Designing an antibody Fv against Acidianus PqqD

The target is PqqD from Acidianus, a small peptide chaperone in pyrroloquinoline quinone biosynthesis. The sequence used may represent one domain of the protein.

Target sequence: MSFFNIKNKVKLRKEKNGTVLFDIENEKVYVLNSTAEEIINKIKEGKSLEEIIKELKEEYQDPENKIEDDVRKFIDNLREAGILVDSK

The binder is an antibody Fv, made of a heavy and a light variable domain.

Starting design: VH: EVQLVESGGGLVQPGGSLRLSCAASGFNLEIYAMHWVRQAPGKGLEWVASILPIIDKTSYADSVKGRFTISADTSKNTAYLQMNSLRAEDTAVYYCARQSLPDLLRLDQGGLDYWGQGTLVTVSS VL: DIQMTQSPSSLSASVGDRVTITCRASQSVRDNYVAWYQQKPGKAPKLLIYSDDKLQSGVPSRFSGSRSGTDFTLTISSLQPEDFATYYCQQAGSYLPVTFGQGTKVELK

Computed backbone of the complex, before any changes:
Amino acid sequence: MSFFNIKNKVKLRKEKNGTVLFDIENEKVYVLNSTAEEIINKIKEGKSLEEIIKELKEEYQDPENKIEDDVRKFIDNLREAGILVDSK
Amino acid sequence: EVQLVESGGGLVQPGGSLRLSCAASGFNLEIYAMHWVRQAPGKGLEWVASILPIIDKTSYADSVKGRFTISADTSKNTAYLQMNSLRAEDTAVYYCARQSLPDLLRLDQGGLDYWGQGTLVTVSS
Amino acid sequence: DIQMTQSPSSLSASVGDRVTITCRASQSVRDNYVAWYQQKPGKAPKLLIYSDDKLQSGVPSRFSGSRSGTDFTLTISSLQPEDFATYYCQQAGSYLPVTFGQGTKVELK
Repeated sequence: MSFFNIKNKVKLRKEKNGTVLFDIENEKVYVLNSTAEEIINKIKEGKSLEEIIKELKEEYQDPENKIEDDVRKFIDNLREAGILVDSK
Repeated sequence: EVQLVESGGGLVQPGGSLRLSCAASGFNLEIYAMHWVRQAPGKGLEWVASILPIIDKTSYADSVKGRFTISADTSKNTAYLQMNSLRAEDTAVYYCARQSLPDLLRLDQGGLDYWGQGTLVTVSS
Repeated sequence: DIQMTQSPSSLSASVGDRVTITCRASQSVRDNYVAWYQQKPGKAPKLLIYSDDKLQSGVPSRFSGSRSGTDFTLTISSLQPEDFATYYCQQAGSYLPVTFGQGTKVELK
């Protein structure tokens, strides 16, 4: 089971055209689509990578079997950006 | 629907001051990095200053540090460039531009996706 | 501090030609992405390519960007009459000083 924490100085704010993520420490602002926001919220709820993938597969049609790869890529992007740290 | 409109350019003597405005519509200026870019007659593009209003972060080209101040009034959705101690080499068309937000899913970097029409500043005796 | 050296400064080409413009960064850094702009006389620049190789919405697919180390390339696969313009590269990173290349003028042969 892979668990992650979002750094304390990362904030989300609803804006007119979607949700943005503010990384206060690194002074960056990112746009999130609804899938990205959902994944982040599940991380904040303490869910593991495996639980997140399972829940998204239960919630959405995945005819091309892409949900797991997309989630794993997004997690890697969050780590590379310094937004996400591993926890155990 | 996104628009940027510069104003406040004109003729000014060396040592004088001008304040440029960049009125934004169609988006929330607070969350985008905003840039001033100038172009002297017949010359290339030169970056001048940037602001990211939500975190109050500013940056300046060495050629303008200490003389120019970039700011934003988020209640008016407007960015400003205060230009003091103007010199002949500051003569240029001044553009404001918005930097698009990076997409976290792709971990990319935004470009300057919208530009105003520019406002001419002439510094001459 | 990253300097962007753009080449050539000008070129002449015919409609239908493949055109390549190169921009070289003075340093290799992880967060140094390049954007490309088109500018026509009396007009503001227009974004073509961002993040090295990503096509801006509404830009024709004949424009493409690529990166090899500190060399960045804009390619127009088949030049059209509306593509005669000046092109600028620009390094874009987090709040680093923004730097433009000096421009490449593409003229009708």

The site spans the target's strands and helices. The strands supply Lys11, Arg13, Glu15 and much of the stretch from Val20 to Leu32, which includes a short loop. The helices supply Thr35, Ala36, Ile39, Asp70, Phe74, Asn77, Leu78 and Ala81, with the loop residues Asn33 and Ile83 alongside.

Binder residues carry the prefix H: for the heavy chain or L: for the light chain, and residues without a prefix belong to the target. Numbering runs sequentially along each chain and follows no antibody scheme. Every structure here, and every gain, loss or neutral effect, is a computational estimate rather than a measurement. Each round mutates the running best and is compared with it. At first that is the starting design, which cannot be placed on the target with confidence.

Round 1. What happens with H:Leu104Tyr + H:Leu107Gln? Both leucines lie in CDR-H3, and neither has contacts that can be trusted. Result: The pair is predicted to be damaging and is dropped. The placement remains uncertain, and the loss cannot be assigned to either of these more polar replacements alone.

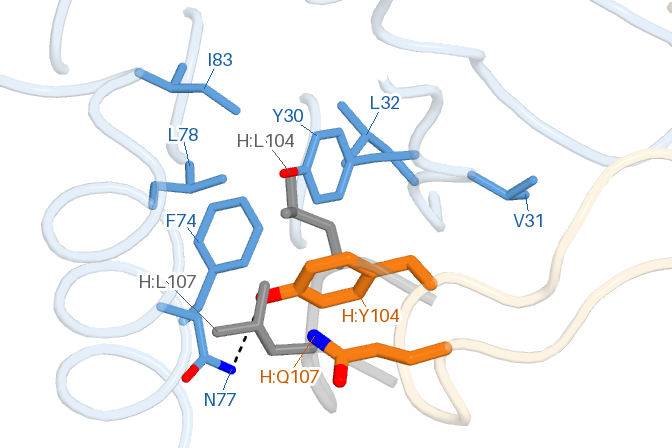
H:Leu104Tyr + H:Leu107Gln near target Tyr30, Leu32, Phe74 and Asn77, with old side chains in gray, new ones in orange and target residues in blue. The close-ups each come from a single predicted structure, whose polar contacts are dashed; the description keeps to bonds found in a majority of the models.

Round 2. How does H:Ile55Asn fare? This CDR-H2 isoleucine, with no known partner on the target, gives way to a small polar amide. Result: Predicted affinity falls, and the isoleucine stays. There is still no reliable binding mode, so contacts offer no explanation.

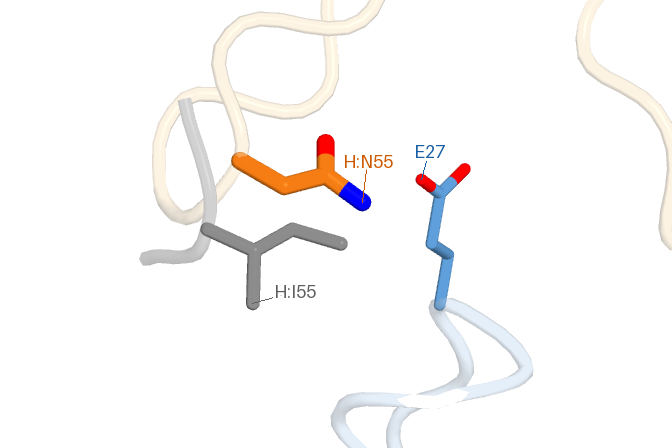
H:Ile55Asn with target Glu27.

Round 3. What does H:Leu101Asp do? A negative charge replaces a CDR-H3 leucine whose contacts are unresolved. Result: The variant is expected to be a weaker binder and is set aside. Its position is also unresolved, though aspartate is generally costly to bury without a polar partner.

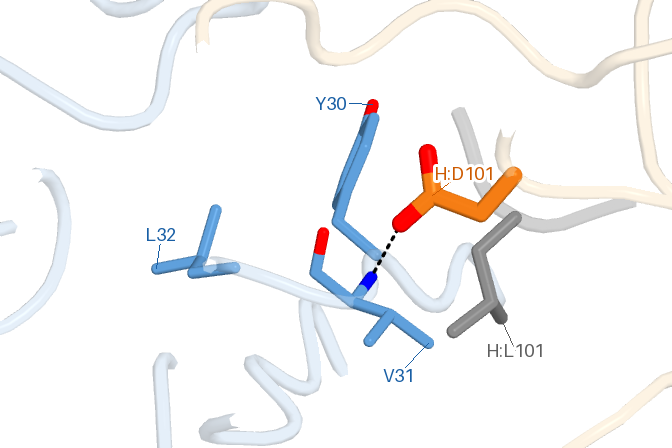
H:Leu101Asp with target Tyr30, Val31 and Leu32, the old binder laid onto the new pose.

Round 4. What is the effect of H:Ile31Glu? The isoleucine sits in CDR-H1 and has no dependable contacts at this stage. Result: The mutation is expected to hurt and is not kept. Losing nonpolar surface or adding charge could be responsible, but the model is too uncertain to say.

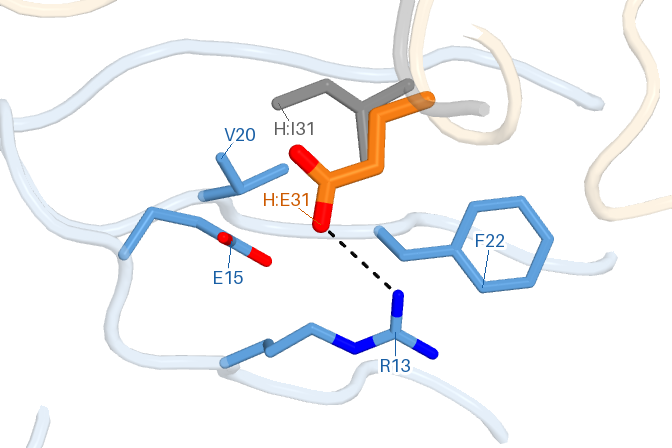
H:Ile31Glu with target Arg13, Glu15, Val20 and Phe22.

Round 5. How does H:Leu101Pro compare? The same CDR-H3 leucine, still without defined contacts, becomes a residue that restricts the backbone. Result: The modelled interaction gets weaker, so leucine remains. No trustworthy placement emerges. Proline and aspartate both lack leucine's projecting nonpolar side chain, which may be what this position needs.

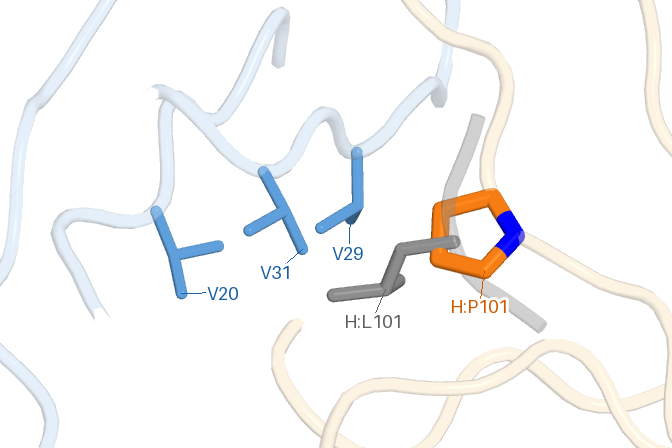
H:Leu101Pro with target Val20, Val29 and Val31.

Round 6. What comes of H:Leu104Val + L:Tyr95Lys? This shortens a CDR-H3 side chain and puts a positive charge in CDR-L3, at positions with no established contacts. Result: The combination is predicted to be damaging and is discarded. The complex stays ill defined, and this round cannot separate the two effects.

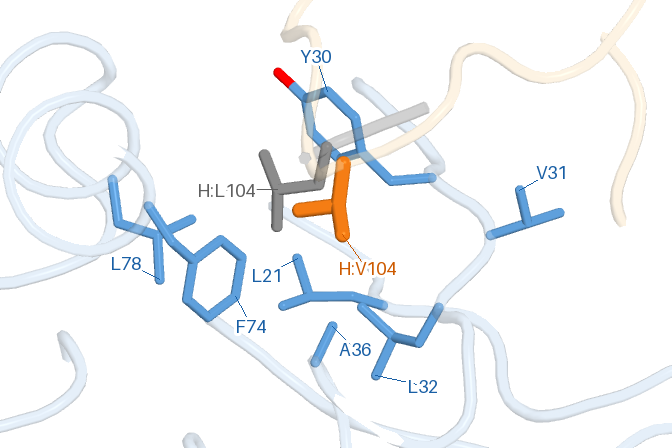
H:Leu104Val with target Leu21, Tyr30, Leu32, Phe74 and Leu78.

Round 7. What about H:Ile31Phe + H:Leu104Lys? CDR-H1 gains an aromatic ring and CDR-H3 a charge, again where the old contacts are unknown. Result: Predicted affinity falls, and neither mutation is retained. The placement is still doubtful. Every design that replaces H:Leu104 so far is predicted to be weaker, but each carries a second mutation.

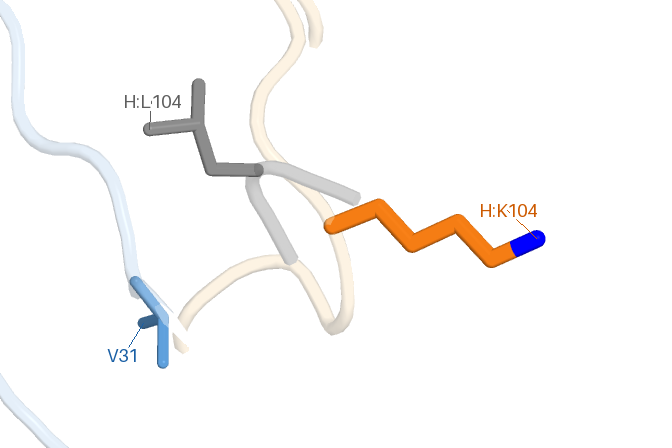
H:Leu104Lys with target Val31, the old binder laid onto the new pose.

Round 8. How does L:Tyr95Asn fare? A small amide replaces the CDR-L3 tyrosine, which has no assignable partner. Result: The mutation is predicted to be tolerated, with about the same affinity, and the running best stands. The ring seems to contribute little in this poorly placed design.

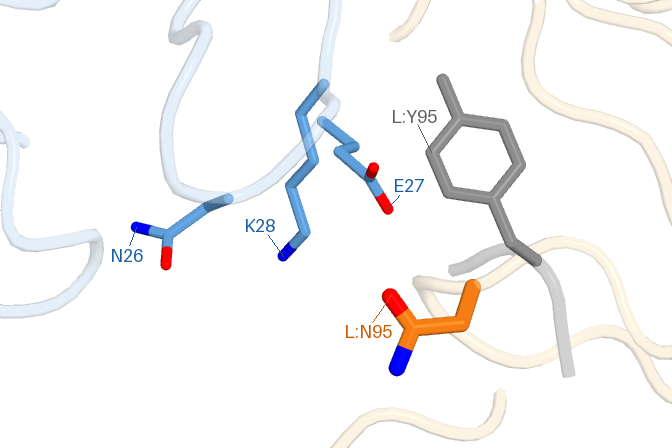
L:Tyr95Asn with target Asn26, Glu27 and Lys28.

Round 9. What does H:Ile55Phe do? The CDR-H2 isoleucine, whose contacts remain undefined, becomes a larger, flat aromatic residue. Result: This is expected to be a much stronger binder, and it becomes the running best. The Fv now has a credible position, with H:Phe55 resting against Ile24, Glu27 and Lys28. The ring probably covers the isoleucine and the nonpolar parts of its charged neighbours in a way that neither isoleucine nor asparagine can.

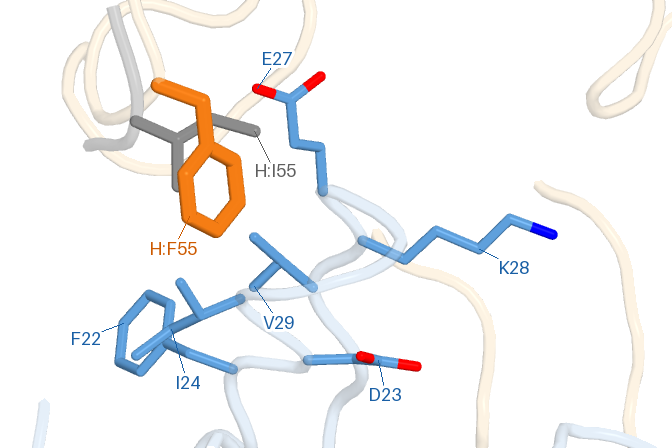
H:Ile55Phe with target Phe22, Ile24, Glu27, Lys28 and Val29.

Round 10. What is the effect of H:Phe55Leu? An aliphatic side chain replaces the ring that lies against Ile24, Glu27 and Lys28. Result: Predicted affinity falls sharply, and phenylalanine stays. With leucine the binding mode becomes uncertain again. Since both leucine and isoleucine fall short, the ring's size and shape appear to matter beyond simple hydrophobicity.

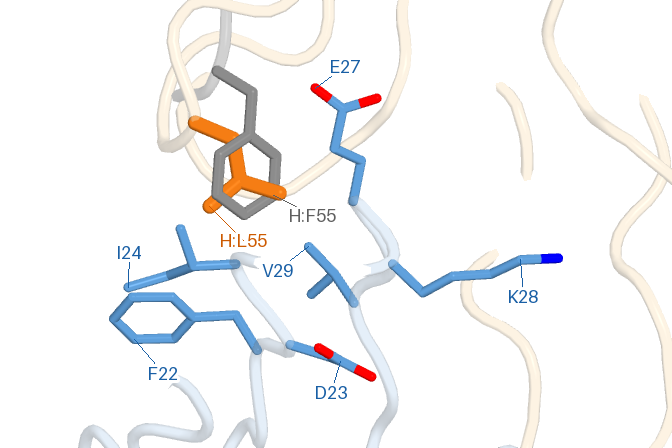
H:Phe55Leu with target Phe22, Ile24, Glu27, Lys28 and Val29.

Round 11. How does H:Tyr32Arg compare? This CDR-H1 tyrosine makes no consistent contact with the target. Result: The mutation is expected to hurt and is dropped. Arginine finds no lasting partner either, although L:Ser94 gains a hydrogen bond to Lys28. The contacts do not explain the loss; the tyrosine may help support the binder's own loops.

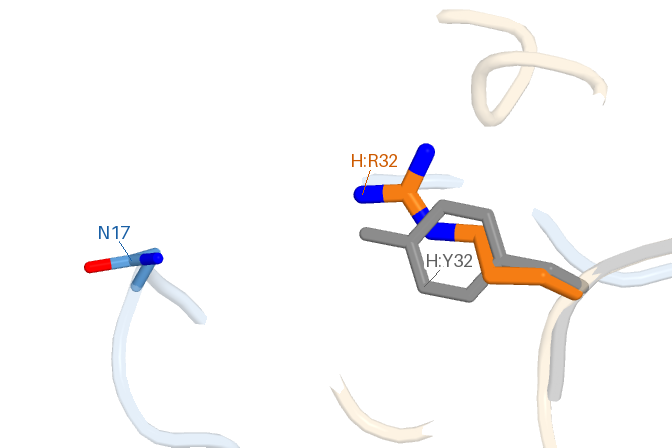
H:Tyr32Arg with target Asn17.

Round 12. What happens with H:Pro102Met? This CDR-H3 proline lies against Tyr30, and its backbone forms a hydrogen bond with the backbone of Val31. Result: The modelled interaction is essentially unchanged, and proline is kept. Methionine preserves both contacts, while H:Leu104 gains contact with Phe74 and H:Asp103 loses contact with Val31. Pairing with the target strand uses main-chain atoms, which probably explains why either side chain serves.

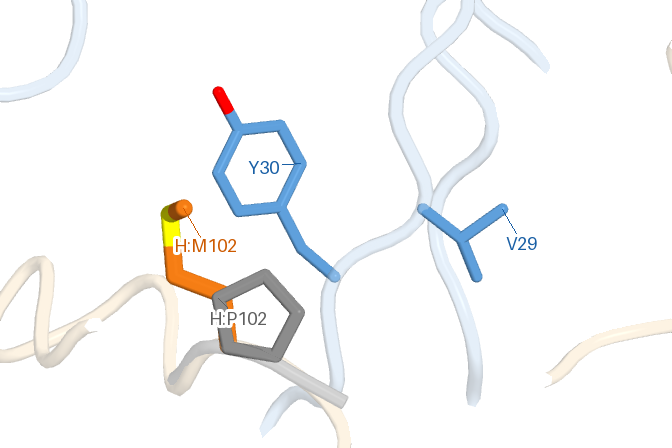
H:Pro102Met with target Val29 and Tyr30.

Round 13. What comes of H:Leu101Arg? In the running best, this CDR-H3 leucine nestles against Val29 and Val31. Result: The variant is expected to be a much weaker binder and is rejected. Arginine only grazes Val20, Val29 and Val31, and these valines offer nothing to balance its charge. Together with the aspartate and proline variants, this suggests a need for a nonpolar side chain that reaches the patch.

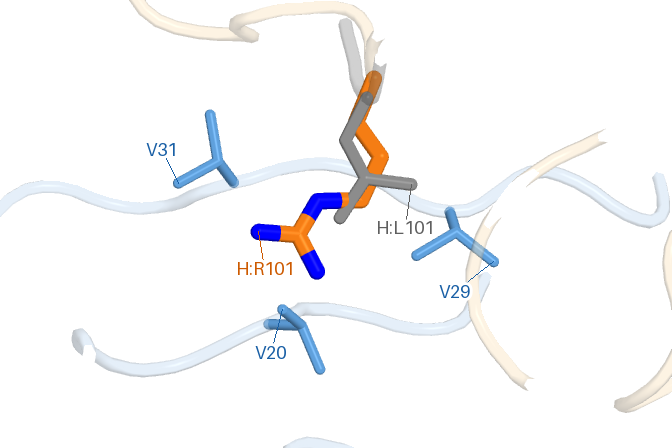
H:Leu101Arg with target Val20, Val29 and Val31.

Round 14. What about H:Ile54Tyr + H:Leu107Gly? The CDR-H2 isoleucine touches Phe22, and the CDR-H3 leucine leans on Asn77 and Glu80. Result: The pair is predicted to be advantageous, and both mutations enter the running best. H:Tyr54 keeps the contact with Phe22, while H:Gly107 only brushes Asn77. An aromatic partner may suit Phe22, or glycine may free the loop and remove a greasy group from polar surroundings. Neither mutation is tested alone, so neither can take the credit.

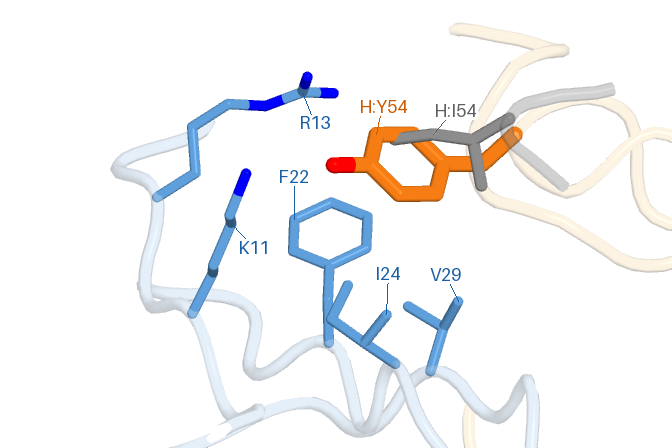
H:Ile54Tyr with target Lys11, Arg13, Phe22, Ile24 and Val29.

Round 15. How does H:Leu105Phe fare? This CDR-H3 leucine sits against Phe74, and its backbone forms a hydrogen bond to Asn77. Result: Predicted affinity rises, and the mutation is carried forward. H:Phe105 retains both interactions and also reaches Asn33, Thr35, Ala36 and Asp70, though H:Leu104 loses contact with Leu78. The larger ring likely fills the space between the helices more completely.

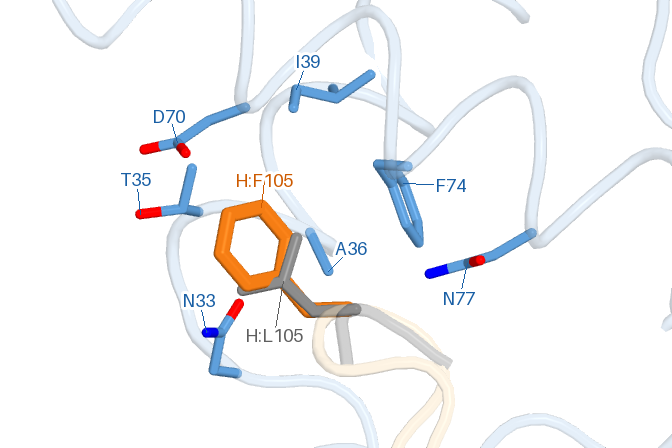
H:Leu105Phe with target Asn33, Thr35, Ala36, Asp70, Phe74 and Asn77.

Round 16. What does L:Tyr33Gly + L:Pro97His do? These residues, in CDR-L1 and CDR-L3 respectively, have no persistent contact with the target. Result: Predicted affinity stays about level, and the pair is not adopted. The replacements do not engage the target either, consistent with a minor role for these positions.

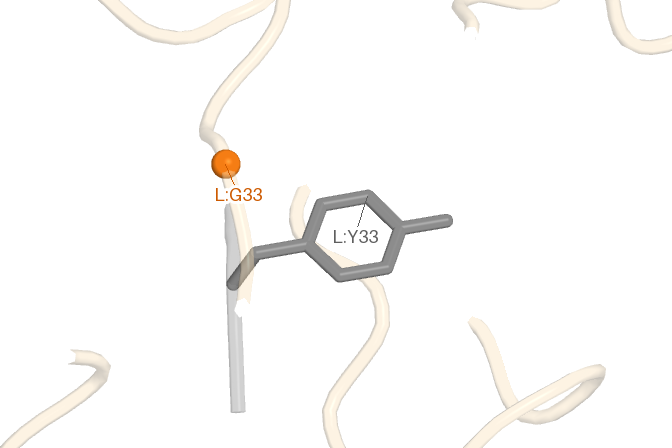
L:Tyr33Gly, with no target residue close enough to be drawn.

Round 17. What is the effect of H:Lys57Arg + H:Ser100Thr? The CDR-H2 lysine skims Asn26 and Glu27, and the CDR-H3 serine has no regular contact. Result: The pair is predicted to be tolerated with no clear gain, so the running best stands. H:Arg57 forms hydrogen bonds to the backbone of Asn26 and Glu27, while H:Thr100 stays unengaged. Such bonds may do little more than replace bonds to water.

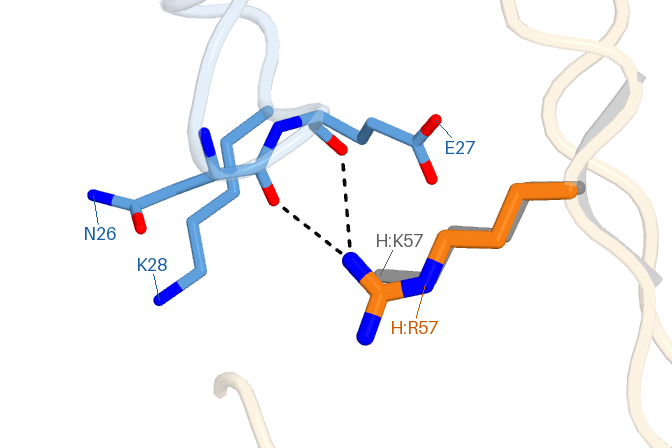
H:Lys57Arg with target Asn26, Glu27 and Lys28.

The best design overall comes from round 15 and carries H:Ile54Tyr + H:Ile55Phe + H:Leu105Phe + H:Leu107Gly. It is expected to be a much stronger binder than the starting design, and its interface is modelled with confidence.

Final design: VH: EVQLVESGGGLVQPGGSLRLSCAASGFNLEIYAMHWVRQAPGKGLEWVASILPYFDKTSYADSVKGRFTISADTSKNTAYLQMNSLRAEDTAVYYCARQSLPDLFRGDQGGLDYWGQGTLVTVSS VL: DIQMTQSPSSLSASVGDRVTITCRASQSVRDNYVAWYQQKPGKAPKLLIYSDDKLQSGVPSRFSGSRSGTDFTLTISSLQPEDFATYYCQQAGSYLPVTFGQGTKVELK

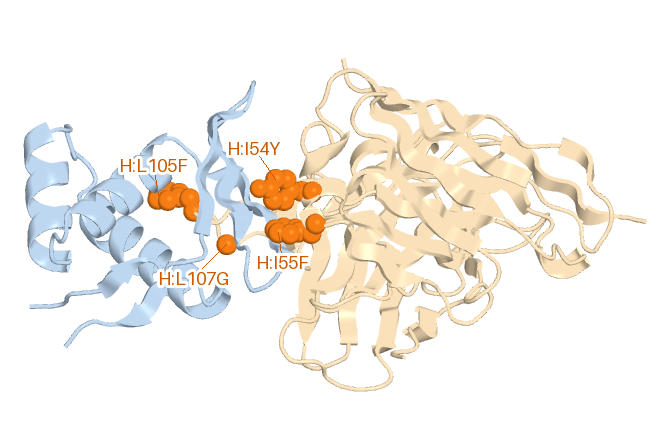
The whole final complex, with the target in pale blue, the binder in pale orange and side chains that differ from the start as orange spheres.

For this target, the predictions favor a largely nonpolar interface carried by the heavy chain. The clearest preference is for phenylalanine at H:55, against Ile24, Glu27, Lys28 and Val29. Around it, H:Leu52 meets Val29, H:Tyr54 meets Phe22, H:Ile31 touches Glu15 and Phe22, and H:Glu30 forms a salt bridge with Arg13. Tyrosine at H:54 and glycine at H:107 are supported only as a pair.

In CDR-H3, the predictions favor leucine at H:101 over Val29 and Val31, and phenylalanine at H:105 beside Ala36 and Phe74. H:Leu104 lies against Tyr30, Leu32 and Ile83, though it is never varied alone. Backbone hydrogen bonds tie H:102 and H:104 to Val31, and H:104 and H:105 to Asn77, with either proline or methionine acceptable at H:102.

The predictions disfavor charge or proline at H:101, the smaller side chains tried at H:55, glutamate at H:31 and arginine at H:32. The light-chain mutations tried and the added hydrogen bonds at H:57 bring no predicted gain.